# Reading a nanobody interface with NapD

A lone tryptophan sits near the N terminus of the chaperone NapD from Pectobacterium, just before a strand lined with small and hydrophobic side chains. This protein is the target, and the binder is a 121-residue nanobody.

Target sequence: MSTVWHVCSVVVHVKTERMAAVSDVLEKLPNVEVAASDSDTGKMAVVLESDSEDTLLKHIASIRELAGVLAVSLVYHQLDEQSQGEEIP

Starting nanobody: QVQLVESGGGLVQAGGSLRLSCAASGFTFPIIAMRWYRQAPGKEREWVAAISIIKGSTYYADSVKGRFTISRDNAKNTVYLQMNSLKPEDTAVYYCNVFQLLGIYRPEPYWGQGTQVTVSA

The predicted pose of the binder on its target:
């Protein structure tokens, strides 16, 4: 039974002419969402969530290999563990 | 100011149903994920369900799969957790959690105050 939920976000930097094609691939991946994009700069904010960190890492690796992807930069990674680390406001 | 208000908790007999709500307000940037967690007395907080804001994809912990349904109402910035076939082990304080994307690079988590769910045998 999984009690850990992994959340991470990356910035995917693409050649601007490849942005639509890269976005189409990302939209088909489970657990992956394009949250924002900027066609002027070629940057896409991508959020990944899963109960499997291995799944997230595999997605990041495959995104890095897509034609037109210039860089993938990790911006945020949070392990949501049971009962630890977070305060109720 | 970002605020999350959970409601809908209460006392229910085993086999019963409850619907929790989490109303979100005060966001100036897009919310990118909404999730439910729970914490039983003397136990660690555990993830229960998640819904993606853009695709609407839903995810569940194995312990609640088939019994709980997460959904949302974008017009009200509200997420719901429909809990059916409740069991005593579902007794816990249920928390809403969201992430706000501050510009393209900075997700920040926010938590609600929690709502108590008690399931009697």
């Amino acid at each position: 039974m999984s009690t850990v939920w992994h959340v991470c976000s990356v910035v995917v930097h693409v050649k601007t002419e490849r942005m639509a094609a890269v976005s189409d691939v990302l939209e088909k991946l489970p657990n992956v969402e394009v949250a924002a994009s900027d066609s002027d700069t070629g940057k896409m904010a991508v959020v990944l969530e899963s109960d499997s960190e291995d799944t997230l890492l595999k997605h990041i690796a495959s995104i890095r290999e897509l034609a037109g992807v210039l860089a993938v930069s990790l911006v945020y990674h949070q392990l949501d563990e049971q009962s630890q680390g977070e305060e109720i406001p | 100011q970002v605020q999350l208000v959970e409601s809908g908790g209460g006392l229910v007999q085993a086999g019963g149903s409850l619907r929790l709500s989490c109303a979100a307000s005060g966001f100036t940037f897009p919310i990118i994920a909404m999730r439910w967690y729970r914490q039983a007395p003397g136990k660690e907080r555990e993830w229960v369900a998640a819904i993606s804001i853009i695709k609407g994809s839903t995810y569940y912990a194995d312990s609640v799969k088939g019994r709980f349904t997460i959904s949302r109402d974008n017009a009200k910035n509200t997420v719901y957790l429909q809990m059916n076939s409740l069991k005593p082990e579902d007794t816990a304080v249920y928390y809403c959690n969201v992430f706000q994307l501050l510009g393209i690079y900075r997700p920040e988590p926010y938590w609600g105050q929690g709502t108590q769910v008690t399931v009697s045998a």

All structures and binding outcomes here come from computer modelling, with nothing measured at the bench. Numbering runs sequentially along each chain and follows no antibody scheme. Each step alters the incumbent, the best design so far. The starting nanobody has no reliable modelled position on NapD.

## Step 1: P107R

What happens when arginine replaces a CDR3 proline?

Prediction: P107R is a poorer predicted binder. Neither version docks convincingly, so there are no contacts to explain the difference. P107 stays.

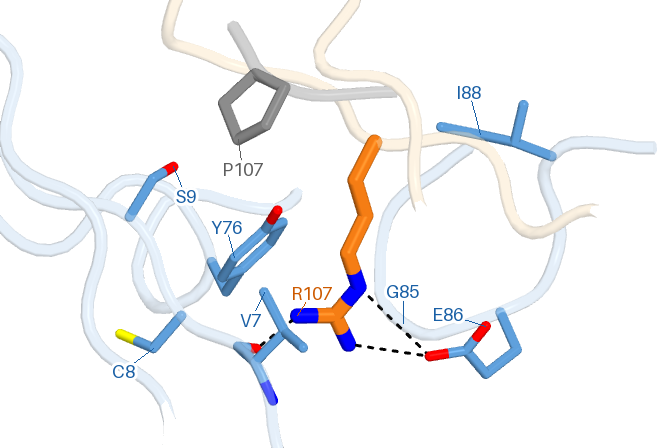
P107R near target V7, S9 and Y76, with the old side chain gray, the new one orange and target residues blue. In every panel, a dashed line is a polar contact in that particular model; the text counts only contacts that most of the models share.

## Step 2: L101Q

How does a polar amide compare with leucine in CDR3?

Prediction: With L101Q, the modelled interaction gets stronger. The nanobody now adopts a credible pose, with Q101 resting against A35 on a target strand. Glutamine may suit a spot that is partly polar, though the leucine version offers no pose for comparison. This design becomes the incumbent.

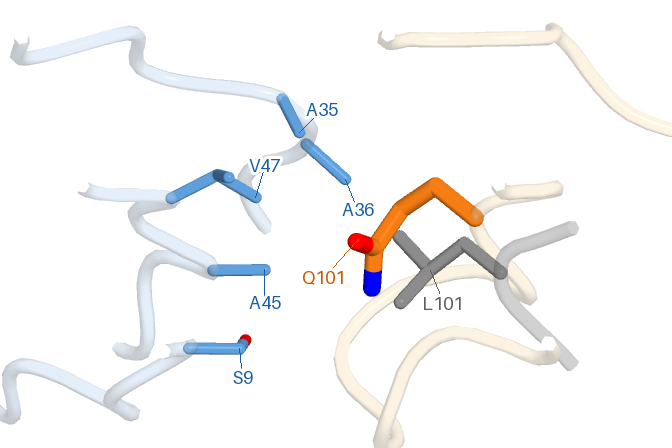
L101Q with target S9, A35, A45 and V47.

## Step 3: S52T, I54E and P109V

What follows from two CDR2 changes combined with a valine in CDR3?

Prediction: Predicted affinity is about the same. Binder S52 and the backbone of I54 both hydrogen-bond to target E33, whereas T52 and E54 make no lasting contact. V109 lies against target Y76, which proline only grazes, and binder Q101 gains a hydrogen bond to target S9. Gains and losses may cancel. The incumbent stands.

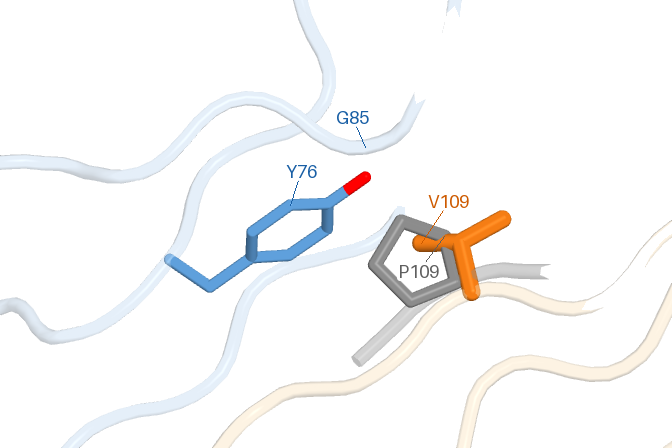
P109V with target Y76 and G85.

## Step 4: R35V, F99H and E108R

How does the design respond to valine in CDR1, with histidine and arginine in CDR3?

Prediction: The trio is expected to enhance affinity. V35 keeps the arginine's contact with target W5 but gives up its salt bridge to E49. H99 touches target V7 and Y76 as phenylalanine does, trading contact with Q78 for a hydrogen bond to Y76. Position 108 has no stable partner in either form.

Binder framework residues Y37 and W47 gain hydrogen bonds to the target backbone at W5 and S2, respectively. A smaller residue 35 may let this segment settle closer, but no single change can be credited. All three carry forward.

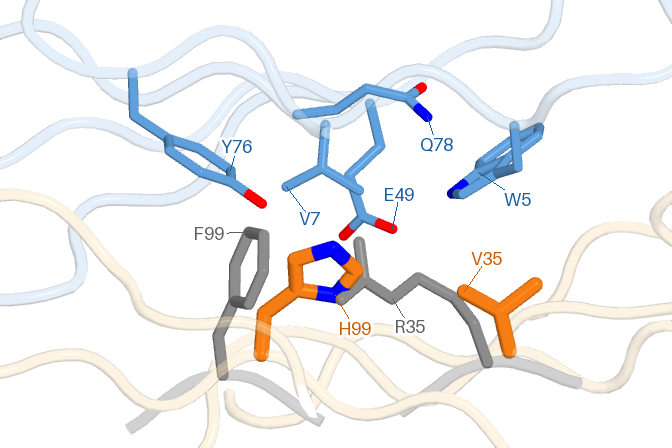
F99H and R35V with target W5, V7, E49, Y76 and Q78.

## Step 5: I54R and H99F

What does a CDR2 arginine do alongside a return to phenylalanine in CDR3?

Prediction: The pair leaves modelled binding essentially level. R54 forms salt bridges to target E27 and E33, giving up isoleucine's contact with A35 and backbone hydrogen bond to E33. F99 keeps target V7 but loses Y76, and its ring cannot make histidine's hydrogen bond. One change may offset the other, and neither is kept.

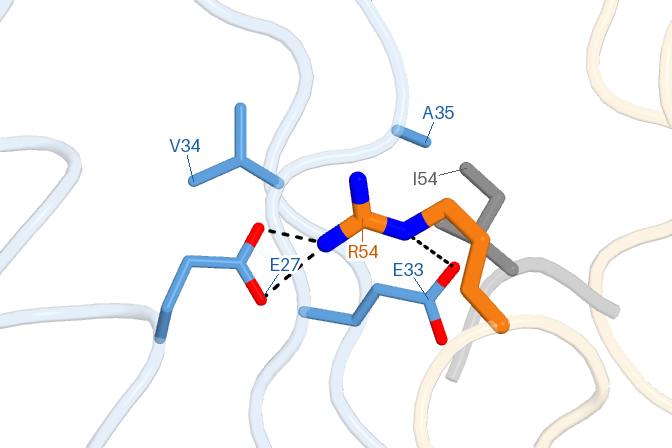
I54R with target E27, E33 and A35.

## Step 6: K55M and G103L

What is the effect of hydrophobic replacements in CDR2 and CDR3?

Prediction: The variant is far less likely to bind, by the model, and has no dependable pose. Binder K55 hydrogen-bonds to the target backbone at E27, L29 and V32, a job methionine's side chain cannot do. G103 skims target A36 and A45, where leucine might not fit. Either change could be responsible, and both are dropped.

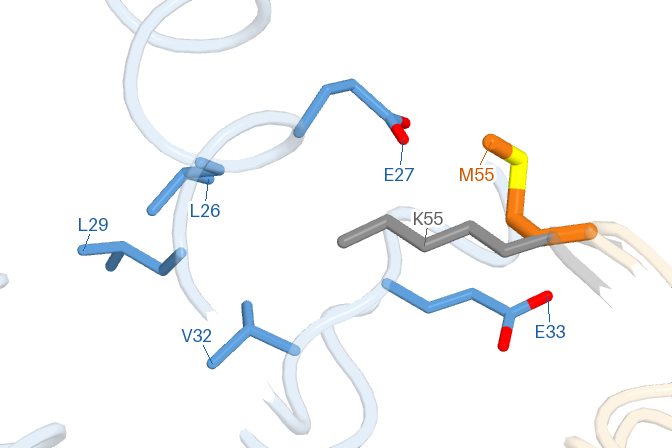
K55M laid onto the earlier design's pose, with target E27, L29, V32 and E33.

## Step 7: I54D

How does aspartate fare in place of this CDR2 isoleucine?

Prediction: Predicted affinity is much lower with I54D, and docking becomes unreliable. I54 lies against target E33 and A35, so aspartate plausibly loses packing while bringing like charges together. Glutamate also disengages in step 3, though without an overall penalty, perhaps because of its longer reach or the accompanying changes. I54 stays.

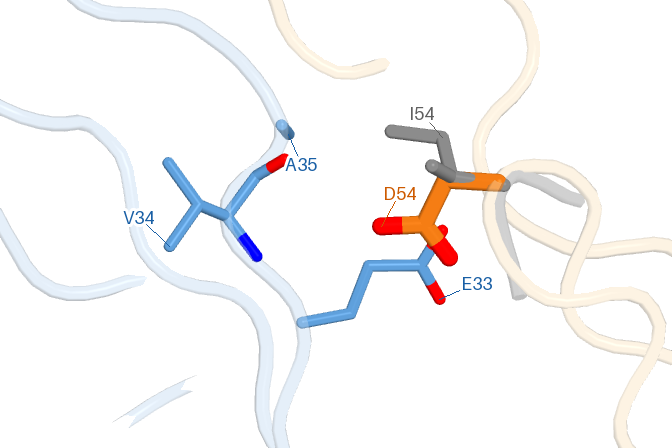
I54D laid onto the earlier design's pose, with target E33, V34 and A35.

## Step 8: Y59V

What comes of exchanging a CDR2 tyrosine for valine?

Prediction: Y59V is expected to reduce affinity. Tyrosine spans target W5 and N31, while valine reaches only W5. The longer side chain appears useful for bridging the two, and the incumbent keeps it.

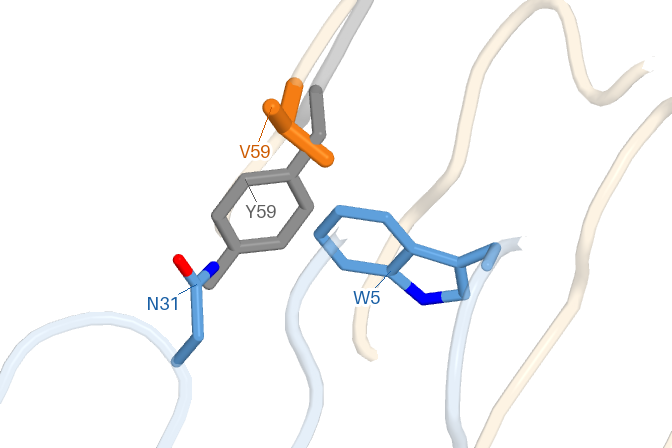
Y59V with target W5 and N31.

## Step 9: P109T

What happens when threonine replaces proline late in CDR3?

Prediction: P109T is a far better predicted binder. Both residues lean on target Y76, so the local contact does not explain the gain. Elsewhere, binder Q101 adds a hydrogen bond to target S9 and contact with A45, and binder S52 switches from target E33 to E49. Hydrogen bonds from binder I54 to E33 and H99 to Y76 disappear. Removing proline's constraint may help the loop reseat, although valine brings no net gain within step 3's combination. T109 joins the incumbent.

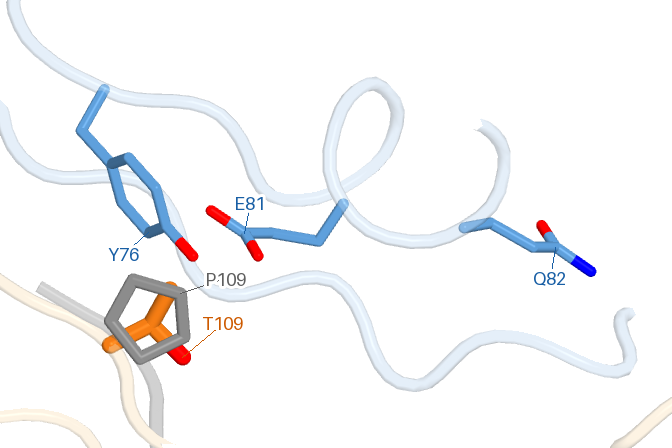
P109T with target Y76, E81 and Q82.

## Step 10: S52Y

How does an aromatic ring compare with a CDR2 serine?

Prediction: The modelled interaction gets much weaker with S52Y. Serine hydrogen-bonds to target E49. Tyrosine presses against N31, V32, E33 and E49 and bonds to the backbone at N31 and E49. However, binder Y37 loses its bond to the target W5 backbone, and binder H99 leaves target Q78. The added bulk may lever the nanobody out of position. S52 stays.

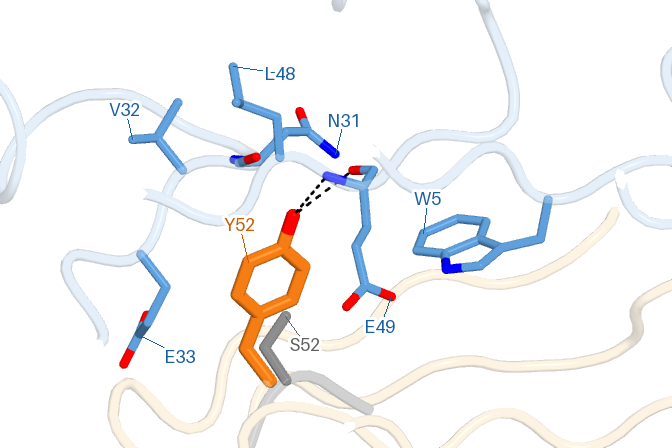
S52Y with target N31, V32, E33 and E49.

## Step 11: A50W

What does tryptophan do in place of a CDR2 alanine?

Prediction: A50W makes binding far less likely, by the model. Alanine sits against target W5. Tryptophan keeps that contact and adds packing and a hydrogen bond with E49, but binder V35 and Y37 both lose hold of W5, and binder S52 shifts from target E49 to E33. The large ring seems to crowd out its neighbours. A50 stays.

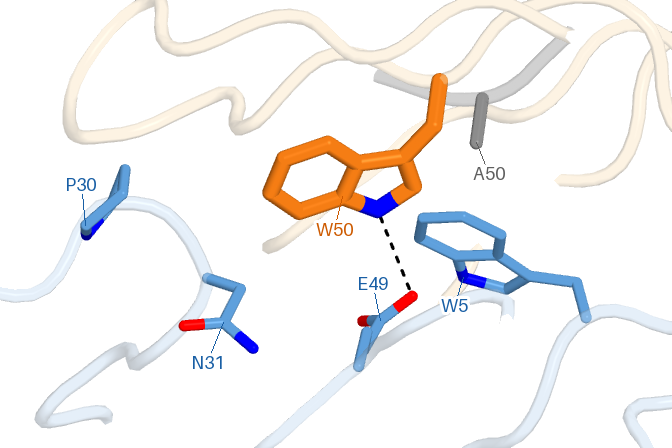
A50W with target W5, N31 and E49.

## Step 12: Q101R

How does arginine compare with the CDR3 glutamine?

Prediction: Q101R is expected to reduce affinity sharply. Glutamine hydrogen-bonds to target S9 and nestles against A35 and A45. Arginine merely brushes A35, the pose moves, and binder H99 loses target Q78. Taken with the leucine comparison, this suggests a spot suited to a neutral, polar side chain of moderate length. Q101 stays.

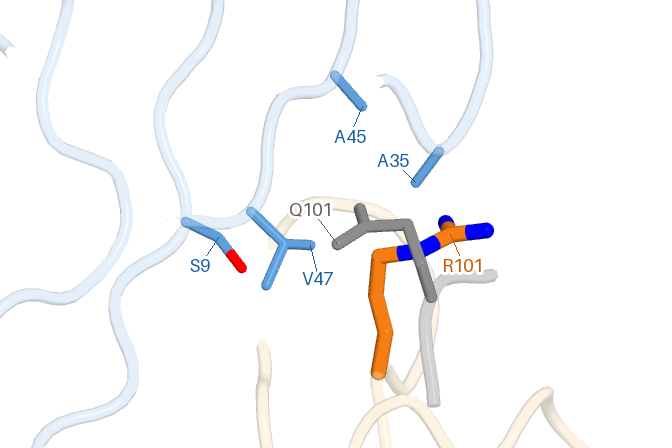
Q101R with target S9, A35 and A45.

## Step 13: V35N, I54L and Y59F

What follows from asparagine in CDR1 and two conservative CDR2 changes?

Prediction: This is a much poorer predicted binder, with no trustworthy pose. In the incumbent, V35 touches target W5, I54 touches E33 and A35, and Y59 touches W5 and N31. Asparagine puts a polar group beside the tryptophan, leucine alters the branching, and phenylalanine removes a hydroxyl. Their effects cannot be separated, and none is kept.

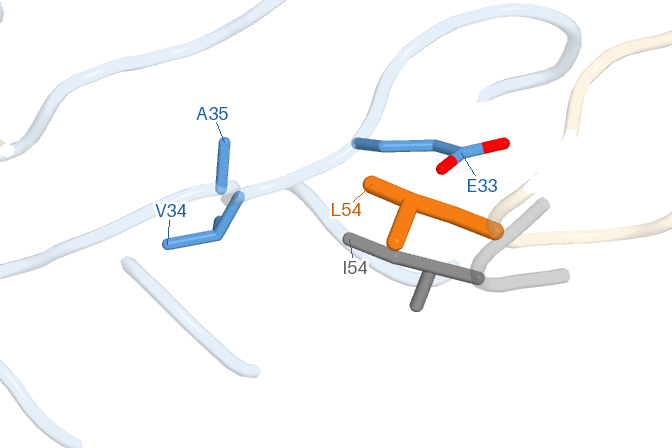
I54L with target E33, V34 and A35.

## Step 14: A33I and I54R

How does a larger CDR1 side chain combine with arginine in CDR2?

Prediction: Predicted affinity is higher. Binder A33 hardly reaches target E49, whereas I33 fits against both V7 and E49. R54 exchanges contact with target A35 for salt bridges to E27 and E33. Binder Y59 gains a hydrogen bond to target N31, while binder S52 loses its bond to E49. Fuller packing and complementary charge could both contribute, but neither change is tested alone. Both enter the incumbent.

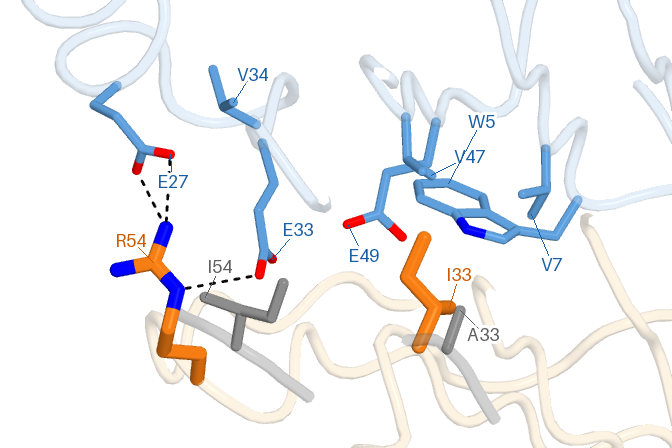
I54R and A33I with target V7, E27, E33 and E49.

## Step 15: R108K

What happens when one basic CDR3 residue replaces another?

Prediction: R108K leaves the modelled interaction much as it is. Neither side chain engages the target consistently, which fits a position outside the core interface. R108 stays.

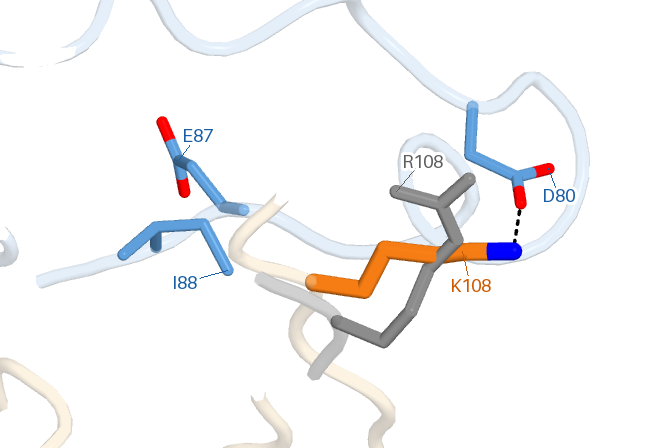
R108K with target D80, E87 and I88.

## Step 16: R108Y

What about tyrosine at the same position?

Prediction: R108Y is about equally likely to bind, by the model. Unlike arginine, tyrosine touches E86 and E87 in the target's tail, and binder W111 meets target Q84. Meanwhile binder I32, K55 and Y59 lose packing on the main site. Tail contacts appear to offer no net benefit, so the incumbent stands.

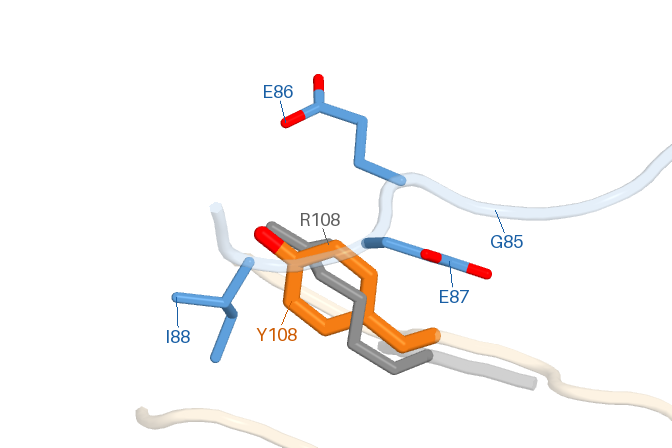
R108Y with target E86, E87 and I88.

## Step 17: I33P, S52T and I104L

How does the design respond to a change in each CDR?

Prediction: The modelled interaction gets far weaker. P33 retains isoleucine's contacts with target V7 and E49. T52 bonds to target E33 and packs against E49, which serine scarcely touches. L104 keeps target K43 and M44 and adds A45, but loses V11, A36, S37 and D38, and binder Y105 loses its hydrogen bond to K43. A poorer CDR3 fit is plausible, though proline could also strain CDR1. None of the three is kept.

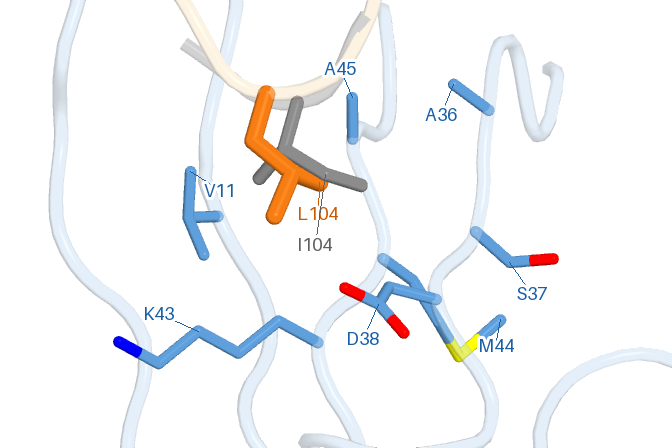
I104L with target V11, A36, S37, D38, K43, M44 and A45.

## The resulting design

The best design overall comes from step 14 and carries A33I, R35V, I54R, F99H, L101Q, E108R and P109T. It is a far better predicted binder than the start, with a confidently modelled interface.

Final nanobody: QVQLVESGGGLVQAGGSLRLSCAASGFTFPIIIMVWYRQAPGKEREWVAAISIRKGSTYYADSVKGRFTISRDNAKNTVYLQMNSLKPEDTAVYYCNVHQQLGIYRPRTYWGQGTQVTVSA

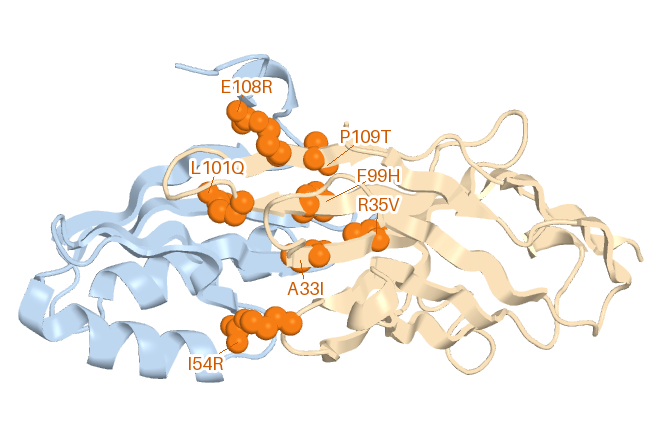
The final complex, with the target pale blue, the binder pale orange and side chains that differ from the start as orange spheres.

## What NapD wants from a binder

Around target W5, the predictions favor compact binder residues V35 and A50, with the long aromatic Y59 reaching across to N31. Framework Y37 and W47 hold the target's N-terminal backbone.

Beside target E27 and E33, they favor basic side chains, with R54 forming salt bridges and K55 also bonding to exposed backbone. Along the target's strands, binder I33 and H99 cover V7, Q101 supplies a neutral amide to S9, and I104 fills the patch between V11 and K43. Threonine is preferred to proline at binder position 109, while 108 tolerates several side chains. Support for the residues at 33, 35, 55, 99 and 104 rests on contacts and combined changes.

The predictions argue against large aromatics at binder positions 50 and 52, aspartate at 54, valine at 59, and leucine or arginine at 101. At this site, they favor preserving the fit around W5 over adding contacts that displace it.